The target is soluble scavenger receptor cysteine-rich domain-containing protein SSC5D: QVRLVNGPNRCAGRVEVLHEQQWGTVCDDSWDLKDAKVVCQQLGCGTAVSVPHQAHFGPGSDPIWLDDVECTGTETTFSQCGLRSWGLHNCNHEEDAGVVCSGASEMLS

The starting binder is a nanobody: QVQLVESGGGLVQVGGSLRLSCVVSGSTSGIYFLGWYRQAPGKRREMVADILFENFAIYAGSVKGRFTISRDNAKKTSYLQMNNVKPEDTGVYYCRLEGLSDYWGQGTQVTVSS

Computed backbone of the complex, before any changes:
């Protein structure tokens, strides 16, 4: 399960992933538009527009669940992407990944 | 062809104020950040403030409460109001447009003197 937090609405923000009943962040190492595309589509937020780096939407809290996520961009859910061992990373929360989806503009009125 | 033109840089006294402007020309569409970044000599370029739409602003911790970013989408312009400036605010300030494509302005020098 994935969510976008601390942004203007549910379709833009810091990427957080639920694992072992705990929300955690994703490191921005190797985080790219293919990874963001899968997240945006899974959330019903359209396509990926940008992938701000360096905790653009603010730092999250421990744990940092994932690093070096490798999606091809064709997966239907984020859990189908190339994920490494949960909780293994060389990052800090100044490197938390973010996403802006095209659906973010539809949430404004 | 998208171009970004900064203005408003210059010399400012410690504790003083300065307002930077960035005008976007050319065809733009979709969702994009308009932001301000700065680079001091010998340091990496760092985000100062960024704004999505007209109402969602993000600030670096070192400038929060002192700087205010805004944008006027009708004029395709972003503004950075710099208040209570400190010597460490000295550097070249770059306007950035980040969306599907990434564009930078040429930079404007801000020098804080005592």
């Amino acid at each position: 399960q994935v969510r976008l937090v601390n942004g203007p609405n549910r379709c833009a923000g810091r990427v957080e992933v639920l694992h072992e009943q705990q929300w955690g962040t994703v490191c921005d190492d190797s985080w790219d538009l293919k990874d963001a595309k899968v997240v945006c589509q899974q959330l019903g937020c359209g396509t990926a527009v940008s992938v701000p780096h360096q905790a653009h939407f603010g730092p999250g809290s421990d744990p940092i669940w994932l690093d070096d996520v490798e999606c091809t961009g064709t997966e239907t859910t984020f859990s189908q992407c190339g994920l490494r061992s949960w909780g293994l990373h060389n990052c800090n929360h100044e490197e938390d990944a973010g996403v802006v989806c095209s659906g973010a503009s539809e949430m404004l009125s | 062809q998208v171009q970004l033109v900064e203005s408003g840089g210059g010399l400012v006294q410690v504790g003083g104020s300065l307002r930077l402007s960035c005008v976007v020309s050319g065809s733009t569409s979709g969702i994009y950040f308009l932001g301000w970044y700065r680079q001091a000599p010998g340091k990496r370029r760092e985000m100062v403030a960024d704004i999505l739409f007209e109402n969602f602003a993000i600030y670096a911790g070192s400038v929060k409460g002192r700087f205010t970013i805004s944008r006027d989408n009708a004029k395709k312009t972003s503004y950075l109001q710099m208040n209570n400036v400190k010597p460490e605010d000295t550097g070249v300030y770059y306007c950035r447009l980040e969306g599907l494509s990434d564009y930078w302005g040429q930079g404007t020098q801000v020098t804080v003197s005592s």

The site is mostly loops, including the target's Gly7, Pro8, Val49, Ser50, Pro52, His56 and Phe57. Val100 lies on a strand, and Leu33, Ala104, Ser105 and Leu108 are helical. The binder starts out engaging it through its three binding loops, CDR1, CDR2 and CDR3.

Numbering runs sequentially along each chain, without an antibody scheme, and all mutations are in the binder. Every structure and outcome here is a computer prediction, not a measurement.

## Trial 1

What happens with isoleucine in place of both Phe33 in CDR1 and Leu100 in CDR3?

The design ranks lower, so the start remains the running best. Phe33 rests against the target's Pro52, His56, Phe57 and Val100, and Leu100 meets the target's Val49. The variant has no reliable pose. A small, branched chain may not replace the broad ring, though either mutation could be responsible.

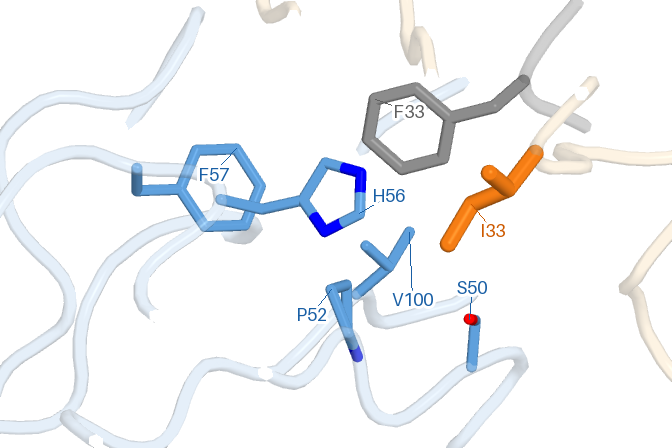
Isoleucine in place of Phe33 near the target's Pro52, His56 and Phe57, with the old side chain gray, the new orange and target residues blue. In every panel, a dashed line is a polar contact in that particular model; some don't hold up in repeat predictions, and the text doesn't count them.

## Trial 2

How does tyrosine in place of Phe33 fare, with threonine in place of Ile58 in CDR2?

It ranks far lower. Both original residues touch the target's His56 and Phe57, and the variant cannot be placed with confidence. Added hydroxyls may be costly to bury against these rings.

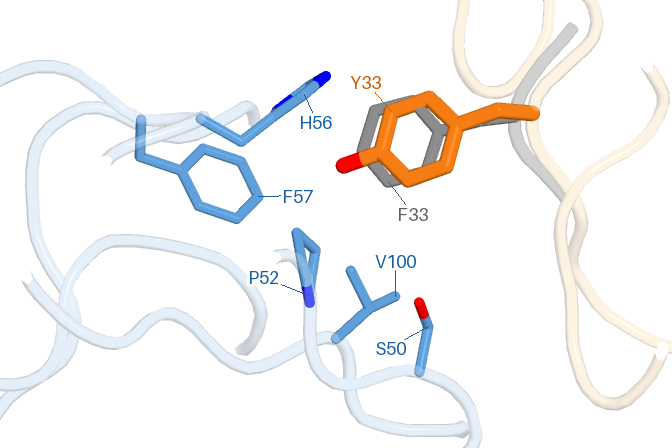
Tyrosine in place of Phe33, with the target's Pro52, His56 and Phe57.

## Trial 3

What about arginine in place of Gly30 in CDR1 and glycine in place of Glu98 in CDR3?

This pair ranks higher and becomes the running best. Gly30 had no stable contact, whereas Arg30 hydrogen-bonds to the target's Ser105. Glu98 only grazed the target's Ser50, Val51 and Pro52, and glycine gives that up. The binder's Ile31 now reaches the target's Val49, and its Leu100 the target's Leu33. The new bond, the removal of a poorly engaged charge, or both may help.

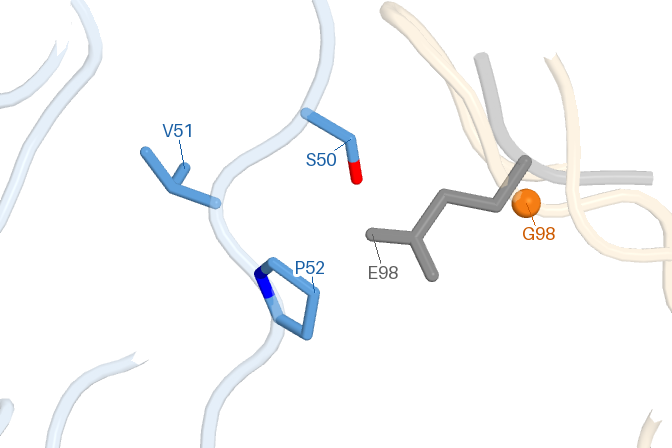
Glycine in place of Glu98, with the target's Ser50, Val51 and Pro52.

## Trial 4

What follows from threonine in place of Phe33, lysine in place of Phe56 in CDR2, and serine in place of Ile58?

The variant ranks far lower. Phe56 lies against the target's Gly7, Pro8 and Phe57, while the other two share its His56. No dependable pose emerges, plausibly because polar side chains replace so much hydrophobic surface.

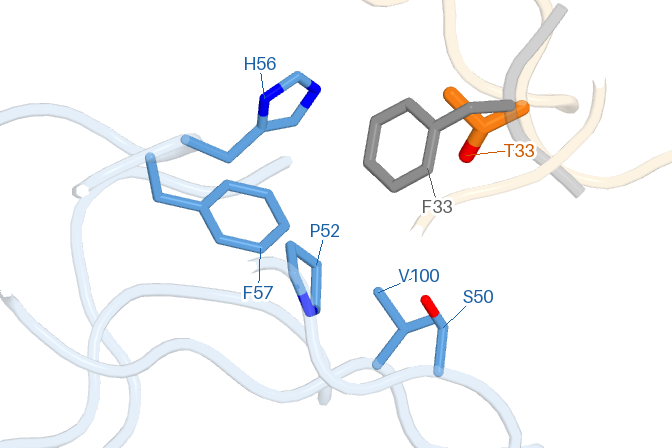
Threonine in place of Phe33, laid onto the earlier pose near the target's Pro52, His56 and Phe57.

## Trial 5

How does the binder respond to glycine in place of Ile31 in CDR1 and leucine in place of Gly99 in CDR3?

It ranks far lower. Ile31 touches the target's Val49, Ser102 and Ser105, while Gly99 skims its Val49 and Ser50. The new placement is uncertain, but glycine removes a contacting side chain, and leucine may need more room than is available.

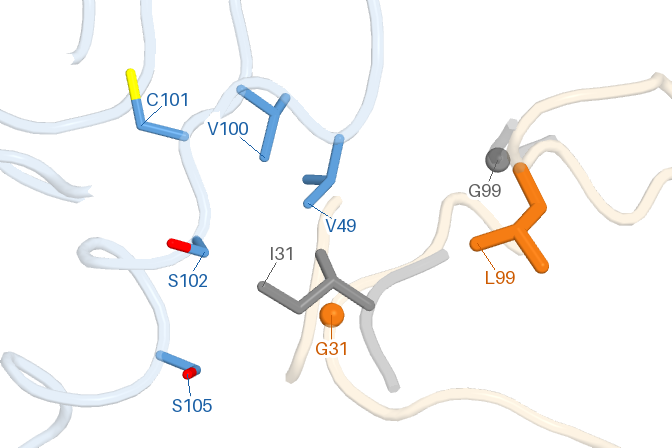
Glycine in place of Ile31 and leucine in place of Gly99, laid onto the earlier pose near the target's Val49, Ser102 and Ser105.

## Trial 6

Where do methionine in place of Phe53 and serine in place of Asn55, both in CDR2, and asparagine in place of Gly99 leave the design?

They rank it lower. Met53 keeps the target's Ala104, Ser105 and Leu108 but loses its Pro8. Ser55 drops a faint contact with the target's Leu108, and Asn99 stays as peripheral as glycine. Arg30 still touches the target's Ser105 but without the hydrogen bond, and Ile31 leaves the target's Val49 and Ser102. These losses seem to outweigh new contacts from the binder's Tyr32 and Phe33 to the target's Val49 and Ser50, respectively.

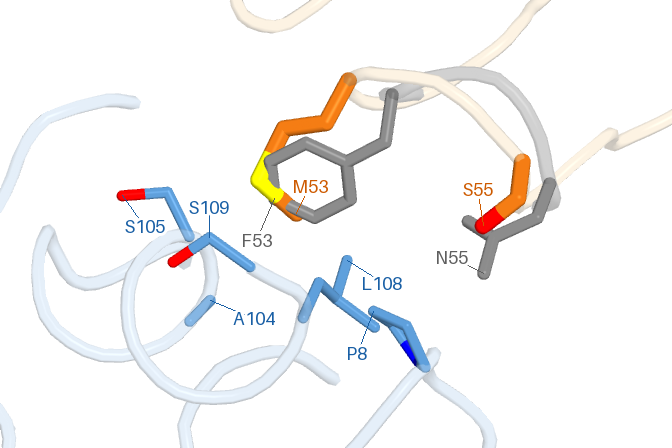
Methionine in place of Phe53 and serine in place of Asn55, with the target's Pro8, Ser105 and Leu108.

## Trial 7

What results from threonine in place of Phe33, glutamine in place of Phe53 and tyrosine in place of Phe56?

The trio ranks far lower, and its position on the target is unresolved. The original rings span the site from the target's Pro52 through Pro8 to Leu108. Each replacement is more polar, which probably weakens the predicted binding.

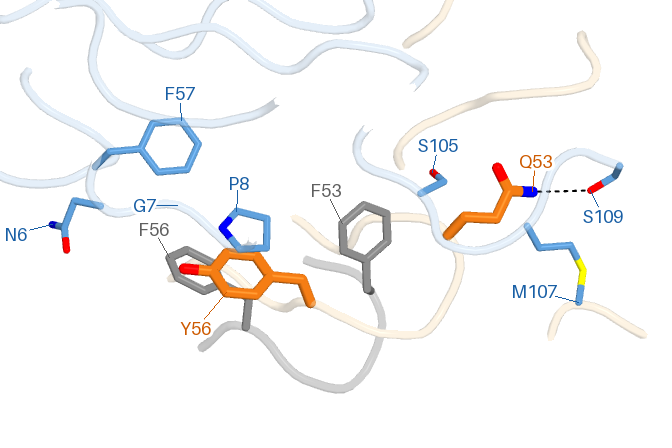
Tyrosine in place of Phe56 and glutamine in place of Phe53, with the target's Gly7, Pro8, Phe57 and Ser105.

## Trial 8

What if there is phenylalanine in place of Ile31 and leucine in place of Phe53?

The design ranks far lower, with no trustworthy pose. Both original residues meet the target's Ser105, and Phe53 also bridges to its Pro8. Since both replacements are hydrophobic, shape may matter as much as greasiness.

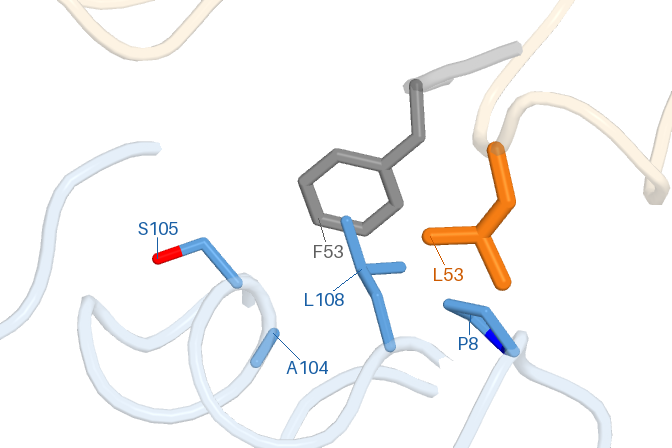
Leucine in place of Phe53, laid onto the earlier pose near the target's Pro8, Ala104, Ser105 and Leu108.

## Trial 9

How does tyrosine in place of both Phe53 and Asn55 compare?

It ranks far lower. Phe53 sits against the target's helix at Leu108, which Asn55 only brushes. An extra hydroxyl and a bulky neighbor could crowd this spot, but no clear pose is available to confirm it.

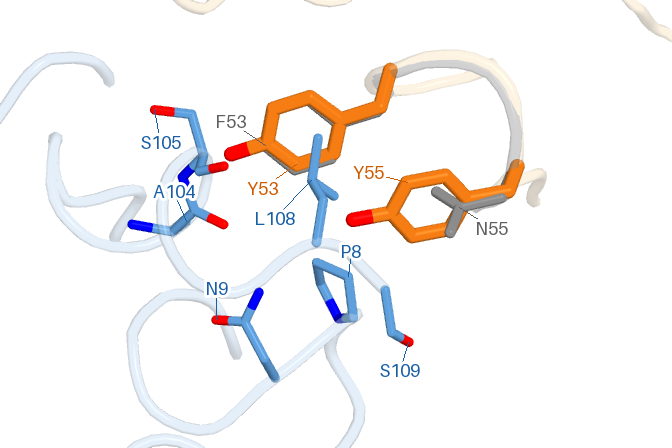
Tyrosine in place of Phe53 and Asn55, laid onto the earlier pose near the target's Pro8, Ser105 and Leu108.

## Trial 10

What is the effect of valine in place of Leu52 in CDR2 and glutamine in place of Asn55?

The pair ranks far lower and docks unreliably. Leu52 reaches the target's Val100, which the shorter valine might miss. Asn55's slight contact explains little about so large a drop.

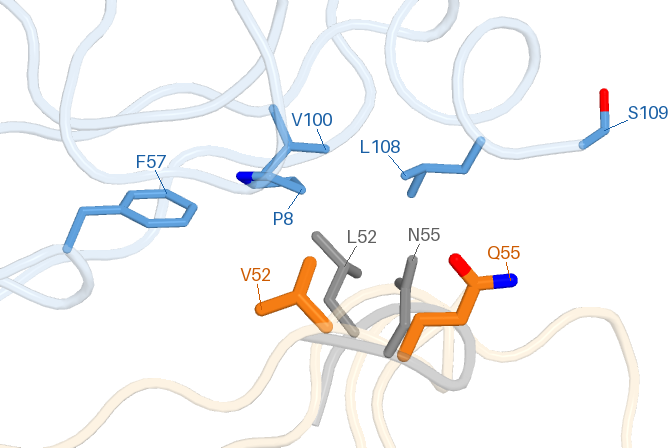
Valine in place of Leu52 and glutamine in place of Asn55, with the target's Pro8, Val100 and Leu108.

## Trial 11

What comes of valine in place of both Ile31 and Ile58, with threonine in place of Phe56?

This variant ranks far lower, and its pose is doubtful. All three side chains shrink, which may loosen the fit at the target's Ser105, His56 and Pro8, respectively.

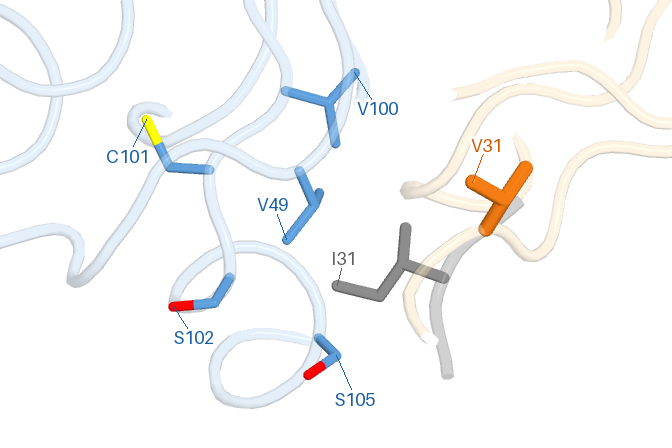
Valine in place of Ile31, laid onto the earlier pose near the target's Val49, Ser102 and Ser105.

## Trial 12

How do tyrosine in place of Arg30 and phenylalanine in place of Leu100 perform?

They rank far lower, without a settled placement. Arg30 bonds to the target's Ser105, and Leu100 fits against its Leu33 and Val49. Rigid rings may be unable to reproduce either arrangement.

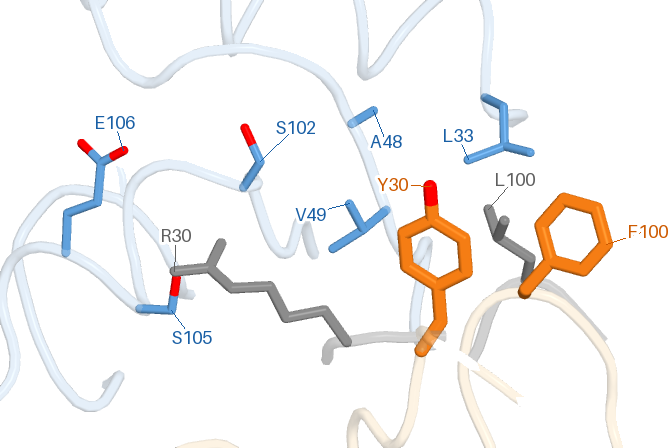
Phenylalanine in place of Leu100 and tyrosine in place of Arg30, laid onto the earlier pose near the target's Leu33, Val49 and Ser105.

## Trial 13

What about phenylalanine in place of Arg30, histidine in place of Phe33 and tryptophan in place of Leu100?

The combination ranks far lower and yields no credible pose. Phe30 cannot make arginine's side-chain hydrogen bond, and His33 offers the target's Pro52 and Phe57 a smaller, more polar ring. Trp100, like isoleucine and phenylalanine before it, may be the wrong shape beside the target's Val49.

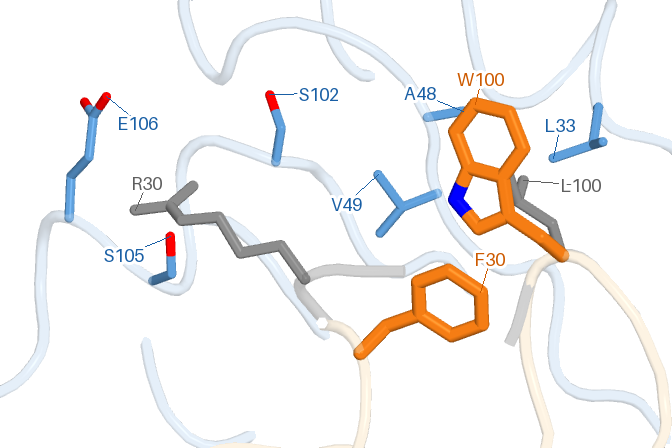
Tryptophan in place of Leu100 and phenylalanine in place of Arg30, laid onto the earlier pose near the target's Leu33, Val49 and Ser105.

## Trial 14

What happens with valine in place of Tyr32 in CDR1 and isoleucine in place of Ala57 in CDR2?

The design ranks higher and takes over as the running best. Tyr32 had no lasting contact, but Val32 meets the target's Val49. Position 57 stays off the target.

The pose also shifts. The binder's framework Met47 gains the target's His56, Leu52 gains its Phe57 and Phe53 its Val100, while Ile31 loses its contacts. The binder may sit better overall, though neither mutation can take sole credit.

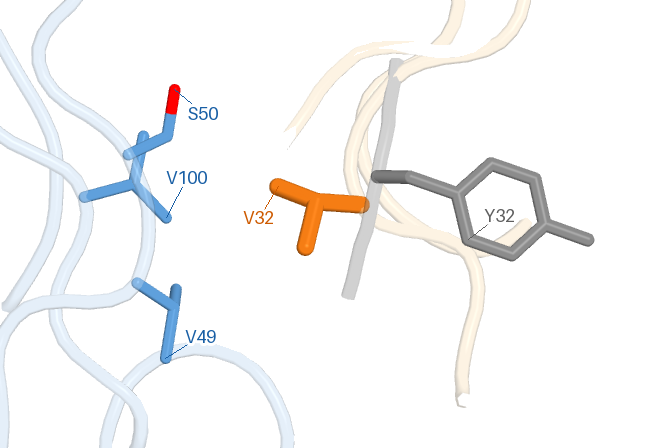
Valine in place of Tyr32, with the target's Val49, Ser50 and Val100.

## Trial 15

What follows from tyrosine in place of Val32, arginine in place of Ile58 and aspartate in place of Gly98?

The result ranks far lower, with an uncertain pose. Val32 and Ile58 make nonpolar contacts with the target's Val49 and Phe57, respectively, which bulkier polar residues may disrupt. Gly98 has no regular contact, but aspartate returns an acid to that position.

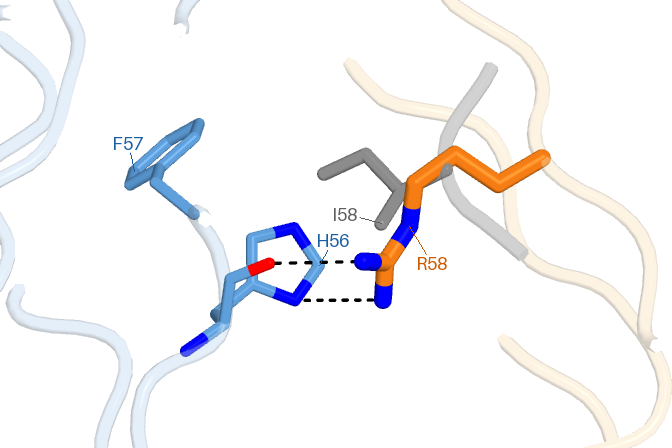
Arginine in place of Ile58, with the target's His56 and Phe57.

## Trial 16

How does tryptophan in place of Phe33 fare, with aspartate in place of Ser101 and glutamate in place of Asp102 in CDR3?

It ranks higher, and all three mutations enter the running best. Trp33 keeps the target's Pro52, His56 and Val100, recovers its Phe57, and turns a simple contact with its Ser50 into a hydrogen bond. Tryptophan's broad ring and NH donor plausibly suit this patch. Positions 101 and 102 have no consistent target contact before or after, but indirect effects remain possible.

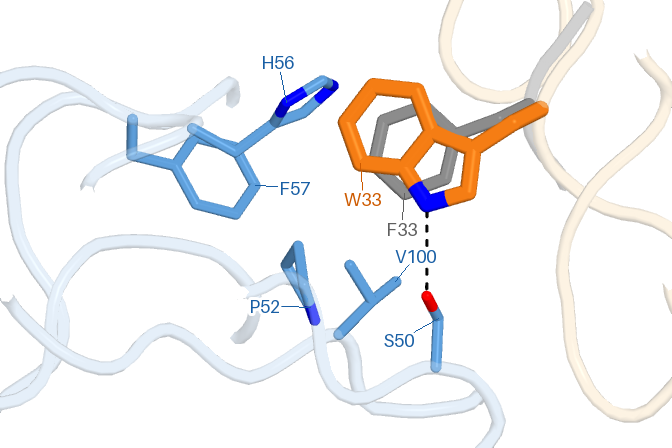
Tryptophan in place of Phe33, with the target's Ser50, Pro52, His56, Phe57 and Val100.

## Trial 17

What results from serine in place of Arg30, phenylalanine in place of Trp33 and alanine in place of Ile57?

The variant ranks far lower and cannot be docked reliably. Phenylalanine lacks the NH with which Trp33 can bond to the target's Ser50. Neither Arg30 nor Ile57 holds the target in the running best, so contacts cannot explain any part they play.

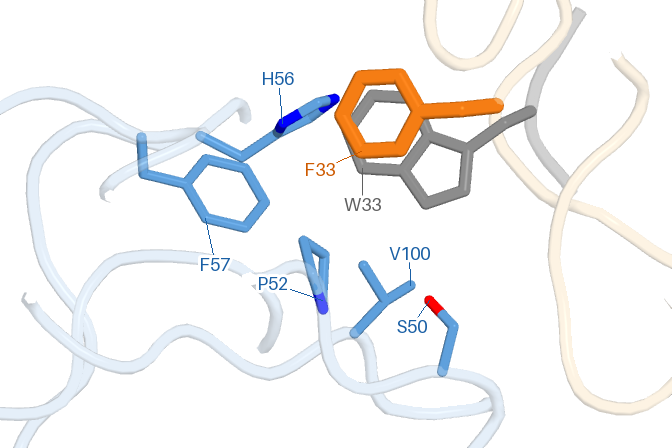
Phenylalanine in place of Trp33, with the target's Ser50, Pro52, His56, Phe57 and Val100.

## The final design

The overall best comes from trial 16: QVQLVESGGGLVQVGGSLRLSCVVSGSTSRIVWLGWYRQAPGKRREMVADILFENFIIYAGSVKGRFTISRDNAKKTSYLQMNNVKPEDTGVYYCRLGGLDEYWGQGTQVTVSS

It carries Arg30, Val32, Trp33, Ile57, Gly98, Asp101 and Glu102. It ranks far higher than the start, and its predicted interface is moderately confident.

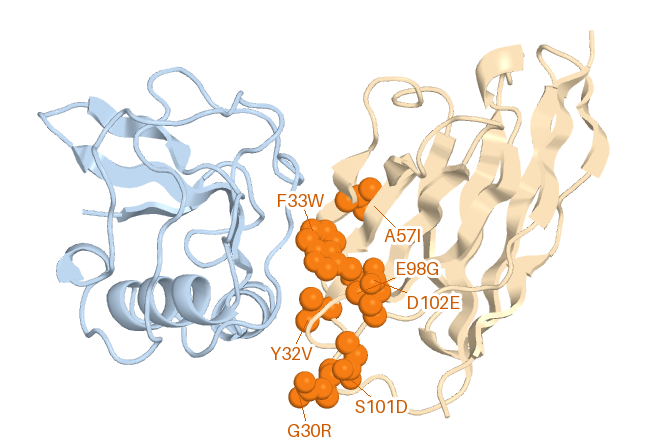
The final complex, with the target pale blue, the binder pale orange and side chains that differ from the start as orange spheres.

## What the target wants

The predictions favor a closely fitted hydrophobic face with a few hydrogen bonds. Position 33 is best served by tryptophan, covering the target's Pro52, His56, Phe57 and Val100 and bonding to its Ser50. The binder's Asp50, never varied, bonds to the target's His56.

In CDR2, the favored residues are Phe53 against the target's helix, Phe56 against its Gly7, Pro8 and Phe57, and aliphatic Leu52 and Ile58 beside its Phe57. The target's Val49 suits the binder's Val32 and Leu100, the latter adding a backbone-to-backbone hydrogen bond.

The predictions disfavor smaller or more polar residues at 33, 52, 53, 56 and 58, rings at 30 and 100, and replacing glycine at 98 or 99. Because every trial combines mutations, these preferences are inferences about each position rather than isolated effects.